# Nanobody variants against bacterial glycine cleavage system H protein

Target, the bacterial glycine cleavage system H protein: MKYTDSHEWIILETAELARIGVTNYAQKELGDIVYVELPSVGKTVNAGQEVVVLESTKAAADVYSPVSGEIVEINPNLSSQPELINQSPEQNGWLLKVRLSNPSELDLLMDQTTYQAMLNGA

Starting nanobody (VHH): QVQLQESGGGLVQPGGSLRLSCAASGFTFSLYSMSWVRQAPGEGREWVSDIYGRQGLTFYADSVKGRFTIARDNVKNTLYLLMDSLKSDDTAVYYCARRDGFRFRRGLDFLHWGQGTQVTVSS

Folding the sequences together gives this model.
């Protein structure tokens, strides 16, 4: 699992397919999620592009794509159960899947140790 | 402790250019996203640009996109803002800041930022 500066996680399902969500830290900071705006399947995105809007009881936030690619799946449960993002942010609360257009972008992302060091203020 | 010191501001004519610098110390610079934020006279703070620590991805407010370039030197622990095609609307104090947490769409909550450097664009 790899991590971004903006608190997204990404994990490869295959060599060209990845699943994306927000970290446990991010959902704690956001608070209770009440609405999720997911992108259309088939949309092309670039690394760093806003792709999801999360609305919590506190505020709205953007989720940024960790990588460039084509959106091939969105989580069908989030329209009726947005709280999955709070309950299971790194498993059942996944947001979308992308077909990678540039797999080398993963090499620039943080591993878990580096991400934890960032969270700890090192 | 975390220290950020901006420099490079000054008086320029419209259409001119400036390069701002921010010297960072007291933390592992390459680990953190860094930001430029500005505050015009009598106005609130406005986010200008971000750059990621390792990925080097850059982000810009619409008002500066195509005119400003954020950059960093992780060896020298220095953040830069290259400003081209300056307009009177760019007149502000420019602050360097470290991102320390989750970014809300409207959030400008920085725990660590510098003293600022004045940029004045006048004909």
């Amino acid at each position: 699992m790899k991590y971004t500066d903006s608190h997204e996680w990404i994990i490869l399902e295959t060599a060209e397919l990845a699943r994306i969500g927000v970290t446990n830290y991010a959902q704690k900071e956001l608070g209770d999620i009440v609405y999720v705006e997911l992108p259309s399947v088939g949309k092309t995105v670039n690394a760093g592009q806003e792709v999801v809007v999360l609305e919590s009881t506190k505020a709205a936030a953007d989720v940024y794509s960790p990588v460039s690619g084509e959106i091939v799946e969105i989580n069908p449960n989030l329209s009726s159960q947005p709280e999955l993002i709070n309950q299971s942010p790194e498993q059942n609360g996944w947001l979308l899947k992308v077909r990678l257009s540039n797999p080398s972008e993963l090499d620039l992302l943080m591993d878990q140790t580096t991400y934890q060091a960032m969270l700890n203020g090192a | 402790q975390v220290q950020l010191q901006e420099s490079g501001g000054g008086l320029v004519q419209p259409g001119g250019s400036l390069r701002l610098s921010c010297a960072a110390s007291g933390f592992t610079f390459s680990l953190y996203s860094m930001s430029w934020v500005r505050q015009a006279p009598g106005e609130g703070r406005e986010w200008v640009s971000d750059i990621y620590g390792r990925q080097g991805l850059t982000f810009y407010a619409d008002s500066v996109k195509g005119r400003f370039t954020i950059a960093r030197d992780n060896v020298k622990n220095t953040l830069y803002l290259l400003m081209d095609s300056l307009k009177s609307d760019d007149t502000a104090v420019y602050y360097c800041a470290r991102r320390d947490g989750f970014r809300f769409r409207r959030g400008l909550d920085f725990l660590h930022w510098g003293q600022g450097t004045q940029v004045t664009v006048s004909s």

Residues are numbered sequentially along each chain, without an antibody numbering scheme. All structures and outcomes here were computed, and none was confirmed by experiment.

The site had three parts in the starting model. The binder's CDR1 lay against the target's C-terminal end, from Ala117 to Ala122. CDR2 met the target loop carrying Asp5 and Ser6, and also reached Ala47, Gly48, Leu108 and Leu109. CDR3 placed Phe102 and Phe104 on a largely nonpolar patch around the target's Ala26, Leu30, Ala59 and Ala61, bordered by His7 and Glu29. Nearby, binder Arg105 formed a salt bridge with target Asp62.

Each trial was compared with the baseline, meaning the best design up to that point.

## Trial 1: F102W

The CDR3 mutation F102W scored far below the starting design. Phe102 had nestled among the target's His7, Ala26, Glu29, Leu30 and Ala61, where a helix meets strands. The tryptophan variant could not be placed reliably, so its contacts are unknown. Its fused rings may have been too bulky for that space. Phe102 was retained.

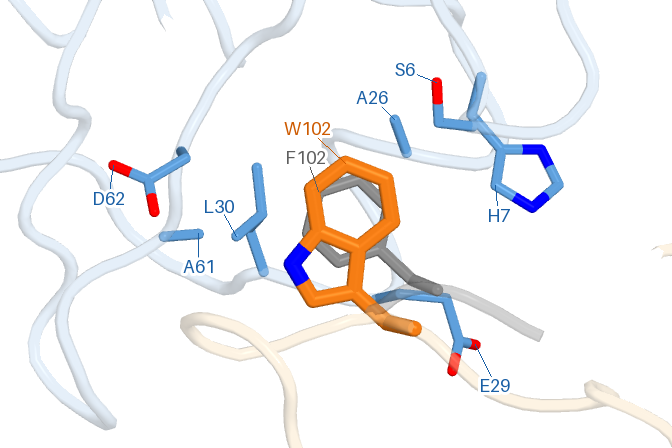
F102W with target His7, Ala26, Glu29, Leu30 and Ala61, showing the old side chain in gray, the new one in orange and target residues in blue. Throughout, dashed lines are the polar contacts of just the one model drawn; a bond that most other predictions lack is treated as absent in the text.

## Trial 2: L57T

In CDR2, L57T was predicted to be severely damaging and was dropped. Leu57 had rested against target Ala47, whereas the threonine variant had no dependable docking arrangement. Threonine is shorter and more polar than leucine, so it plausibly lacked the reach and nonpolar surface to cover this loop.

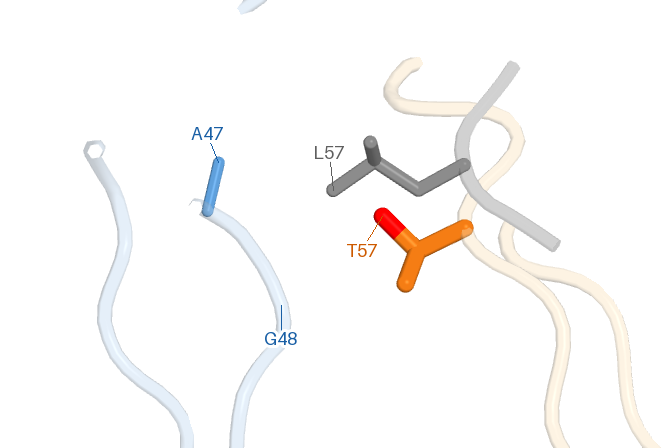
L57T beside target Ala47 and Gly48.

## Trial 3: L57D

L57D underperformed the baseline by a wide margin in silico. Again the modelled complex was too uncertain to show what replaced leucine's contact with target Ala47. A carboxylate is costly to remove from water, and an alanine methyl group offers nothing in return. Together with the threonine result, this suggested that position 57 needed a sizeable hydrophobic group. The starting design remained the baseline.

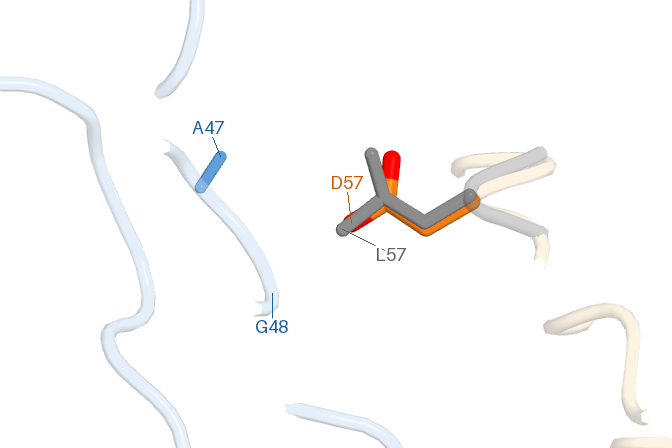
The L57D variant laid onto the earlier design's pose, with target Ala47 and Gly48.

## Trial 4: Y52S

With Y52S in CDR2, the modelled interface improved. Tyr52 had leaned on target Asp5 and hydrogen-bonded to Ser6, while the small serine only grazed Asp5. Elsewhere, binder Phe59 gained contact with target Tyr64, and binder Leu31 lost contact with target Ala117 and Ala122.

The local losses do not explain the gain. One possibility is that the tyrosine ring had crowded the target loop, and that removing it let CDR2 settle and bring Phe59 against an aromatic partner. Y52S was carried forward.

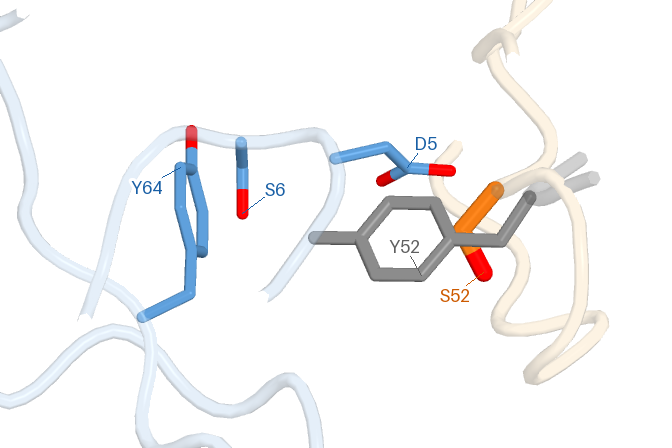
Y52S with target Asp5, Ser6 and Tyr64.

## Trial 5: Y32H

The predicted effect of Y32H, in CDR1, was negative. Tyr32 had hydrogen-bonded to the backbone of target Met118 and Ala122 and lain against those residues and Gly121. Histidine kept only the bond to Ala122. Its smaller ring probably could not both span the distance to Met118 and cover the target's tail, as the phenol had. Tyr32 stayed.

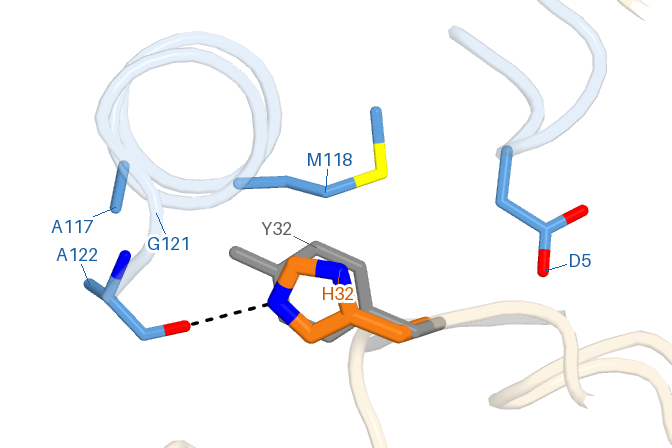
Y32H with target Ala117, Met118, Gly121 and Ala122.

## Trial 6: F102Y

F102Y was predicted to be tolerated, with no clear change from the baseline. Tyrosine touched the same target residues as phenylalanine: His7, Ala26, Glu29, Leu30 and Ala61. The added hydroxyl found no hydrogen-bond partner on the target. The site apparently had room for this small extension, unlike tryptophan's wider ring system, but did not reward it. The mutation was not kept.

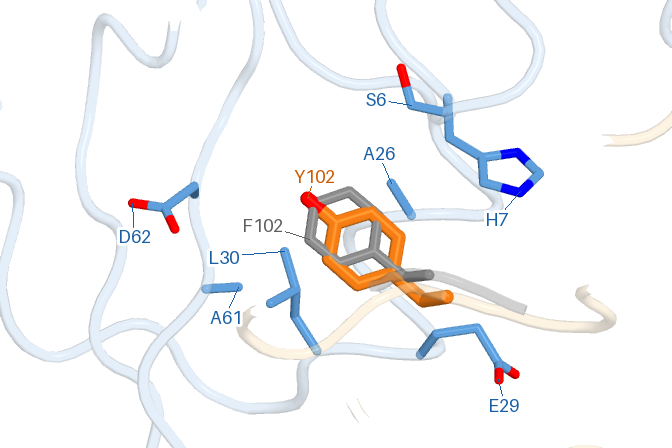
F102Y among target His7, Ala26, Glu29, Leu30 and Ala61.

## Trial 7: L57W

L57W outperformed the baseline in silico. Leu57 had by now been touching target Ala47 and Gly48, and tryptophan kept both while extending to Tyr64 and Pro66. Binder Gln55 lost a hydrogen bond to the backbone of target Pro66.

A broad, flat indole suits a surface made of small residues, a proline and an aromatic ring, and the extra coverage presumably outweighed the lost bond. That reading also fits the poor results with short, polar threonine and aspartate. L57W joined Y52S in the baseline.

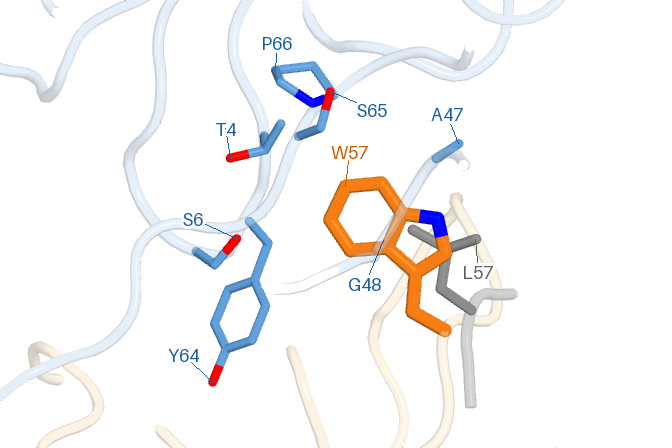
L57W with target Ala47, Gly48, Tyr64, Ser65 and Pro66.

## Trial 8: R54I

The modelled interface deteriorated with R54I in CDR2. Arg54 had only skimmed the target's Asp5, the stretch from Asp107 to Met110, and Thr114. Isoleucine made a firmer contact with Met110, but binder Thr28 lost a hydrogen bond to the backbone of target Ala122. The new hydrophobic contact may have shifted the binder at the expense of CDR1. Arg54 was retained.

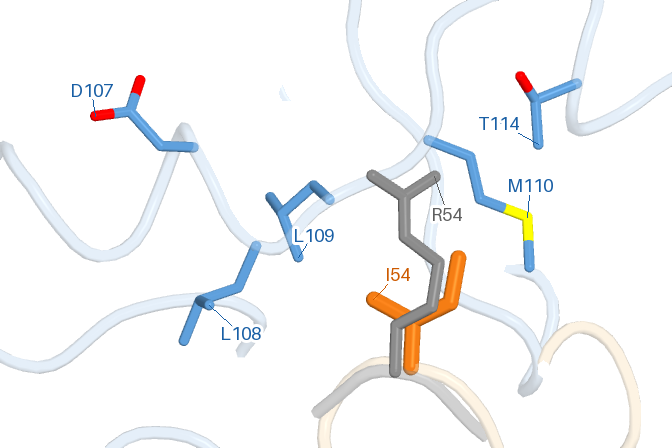
R54I near target Asp107, Leu108, Leu109, Met110 and Thr114.

## Trial 9: R54T

R54T scored about level with the baseline and was not adopted. In place of arginine's glancing contacts, threonine formed a hydrogen bond to the backbone of target Leu108. Such a bond may gain little when it merely replaces one to water. Since threonine branches at the beta carbon just as isoleucine does, branching alone was unlikely to explain the previous result.

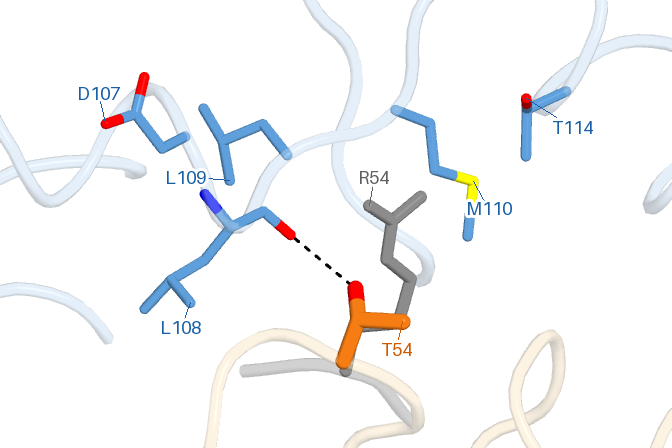
R54T alongside target Asp107 through Met110 and Thr114.

## Trial 10: R54E

Reversing the charge with R54E had an essentially neutral predicted effect. Arginine's loose contacts gave way to a light brush of glutamate against target Asp5 and Leu108. Even with the target's acidic Asp5 and Asp107 in the neighbourhood, the sign of the charge hardly mattered, which suggests a side chain facing mostly into solvent. The baseline was unchanged.

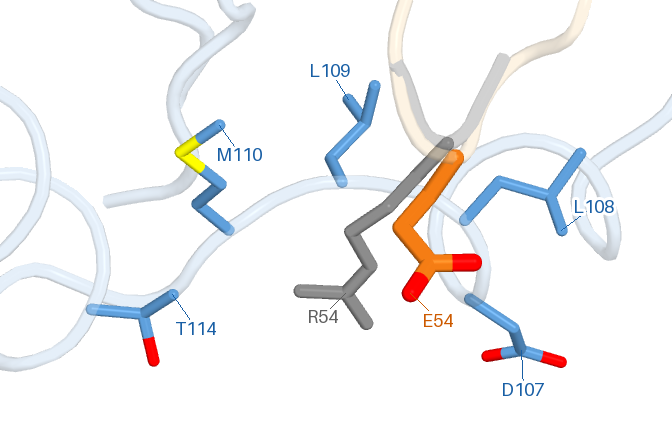
R54E with target Asp107, Leu108, Leu109, Met110 and Thr114.

## Trial 11: S52G

S52G underperformed the baseline in silico. Glycine, like serine, made only marginal contact with target Asp5, and the differences appeared elsewhere. Binder Arg54 gained a backbone hydrogen bond to target Asp5 and a contact with Met110, and binder Gln55 reached target Thr4. Meanwhile binder Tyr32 stopped resting against target Ala122.

Glycine frees the backbone, so CDR2 may have rearranged in a way that disturbed CDR1. Serine, which was kept, seemed to offer a useful middle ground between tyrosine's bulk and glycine's flexibility.

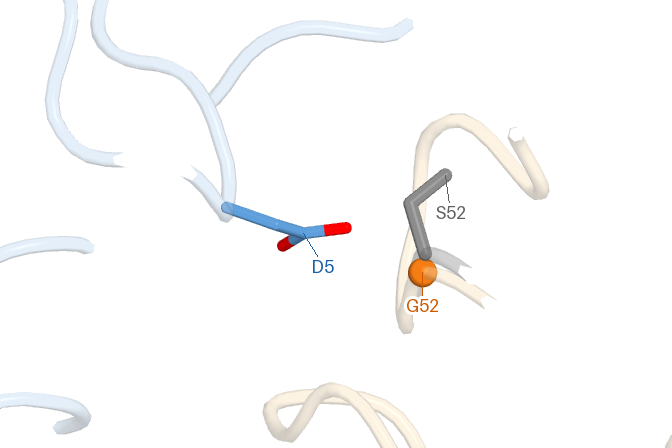
S52G next to target Asp5.

## Trial 12: R54V

R54V was predicted to be damaging. Where arginine had been loosely engaged, valine pressed against target Met110 and bonded through its backbone to Asp5. Binder Gln55 gained contact with target Thr4 and a hydrogen bond to the Asp5 backbone, but binder Tyr32 again lost its packing against target Ala122.

R54I, S52G and R54V thus shared a pattern: position 54 engaged target Met110, a CDR1 interaction with target Ala122 disappeared, and the design scored lower. This suggests a trade-off across the site, though it does not prove one. Arg54 stayed.

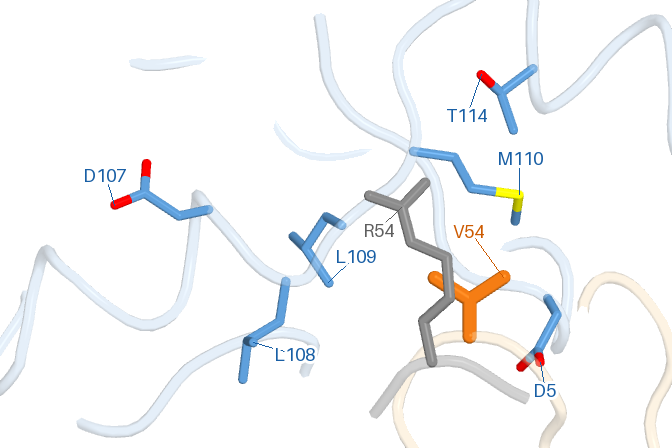
R54V with target Asp5, Asp107 through Met110, and Thr114.

## Trial 13: F102M

Back in CDR3, F102M was predicted to be advantageous. Methionine kept phenylalanine's contacts with target His7, Ala26, Glu29 and Leu30, gave up Ala61, and added a hydrogen bond from its own backbone to Glu29. The backbone of binder Asp100 bonded to target His7, and binder Phe104 gained contact with target Glu29 and Ala61. Binder Arg105 lost its packing against target Asp62.

A flexible, unbranched side chain may have filled the hydrophobic space while letting the loop's backbone approach polar partners. This would fit the order seen here, with methionine ahead of the single rings and tryptophan far behind. F102M entered the baseline.

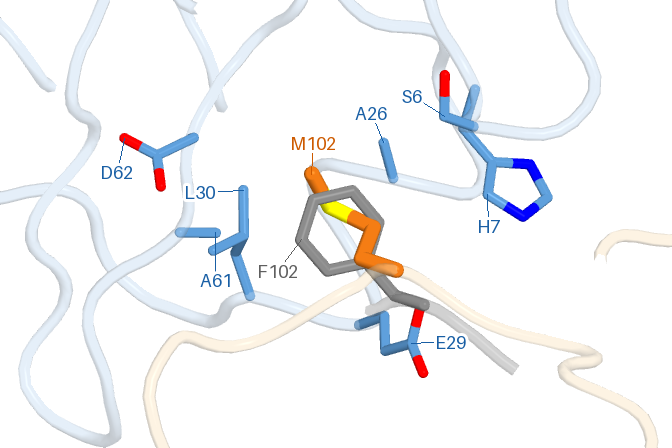
F102M among target His7, Ala26, Glu29, Leu30 and Ala61.

## Trial 14: F104L

The predicted effect of F104L was positive. Phe104 had lain against target Glu29, Leu30, Ala59 and Ala61, whereas leucine made only light contact with Leu30 and Ala59 through Ala61. However, binder Met102 now reached target Ala61, binder Arg105 regained its packing against target Asp62, and binder Gln55 hydrogen-bonded to the backbone of target Leu108.

The benefit was therefore probably indirect, with the smaller side chain leaving room for its CDR3 neighbours to seat themselves. F104L was carried forward.

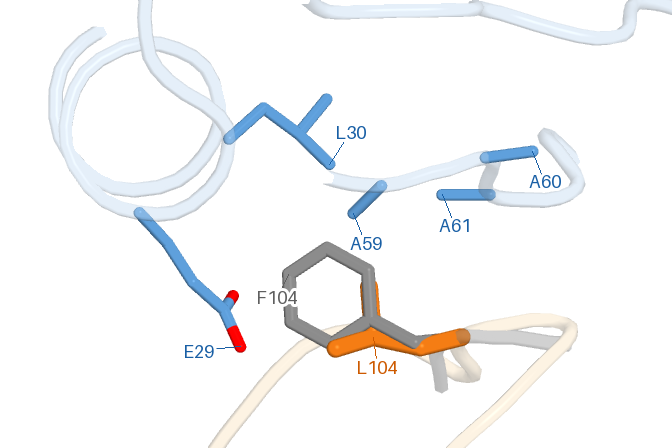
F104L with target Glu29, Leu30, Ala59, Ala60 and Ala61.

## Trial 15: G101F

G101F scored roughly the same as the baseline. Gly101 had sat at the fringe of target His7, Tyr25 and Glu29, and phenylalanine spread across the target helix at Tyr25, Ala26, Glu29 and Leu30. Binder Leu104 also gained contact with target Ala61. In exchange, binder Met102 lost both its backbone hydrogen bond and its packing with target Glu29. The gains and losses appeared to cancel, and Gly101 was retained.

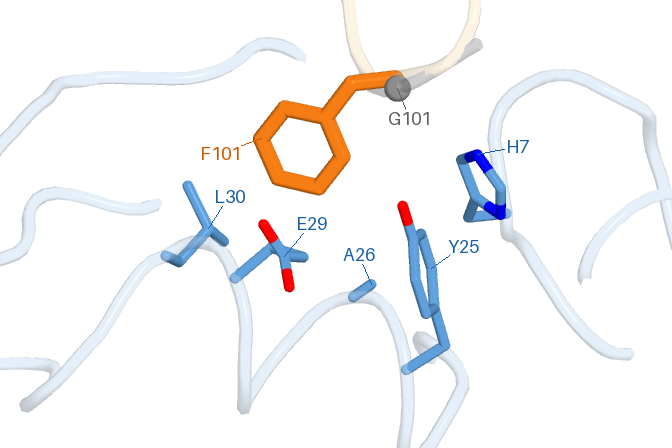
G101F with target His7, Tyr25, Ala26, Glu29 and Leu30.

## The best design

The best design came from trial 14 and carried Y52S, L57W, F102M and F104L. It scored far above the starting nanobody, and its interface was predicted with confidence.

Final sequence: QVQLQESGGGLVQPGGSLRLSCAASGFTFSLYSMSWVRQAPGEGREWVSDISGRQGWTFYADSVKGRFTIARDNVKNTLYLLMDSLKSDDTAVYYCARRDGMRLRRGLDFLHWGQGTQVTVSS

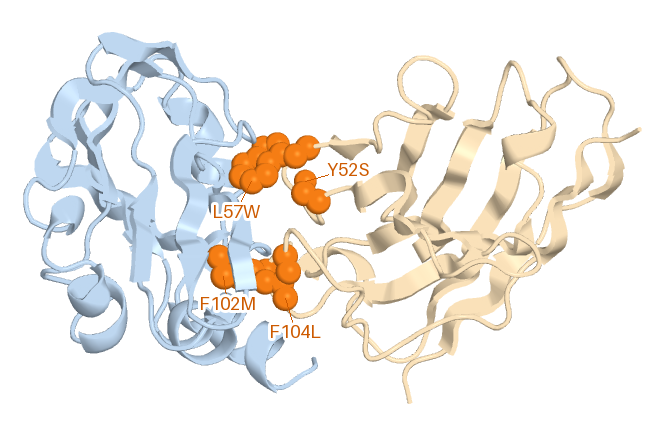
The whole final complex, with the target in pale blue, the binder in pale orange and the side chains that differ from the start as orange spheres.

## What this target wants from a binder

In CDR1, the predictions favor tyrosine over histidine at position 32, where it hydrogen-bonded to the backbone of target Met118 and Ala122. Binder Thr28 and Leu31 supported this hold on the target's tail, while Ser33 and CDR2's Gly53 bonded to target Asp5, although these supporting positions were not varied.

In CDR2, they favor a small residue other than glycine at 52 and a broad hydrophobic ring at 57. In the final model Trp57 covered target Ala47, Gly48, Ser65 and Pro66, with binder Phe59 against target Tyr64. Position 54 accepted polar side chains, whether positive, negative or neutral.

In CDR3, they favor flexible, hydrophobic methionine at 102, among target His7, Ala26, Glu29, Leu30 and Ala61, and, alongside it, leucine over phenylalanine at 104. Binder Arg103 and Arg105, both unvaried, paired backbone to backbone with target Asp62 and Ala60 respectively, and Arg105 supplied the salt bridge to Asp62.

The predictions argue most strongly against tryptophan at 102 and short polar or acidic residues at 57. They also disfavor isoleucine or valine at 54 and glycine at 52, all of which added contact with target Met110 while loosening CDR1's modelled hold on the target's C-terminus.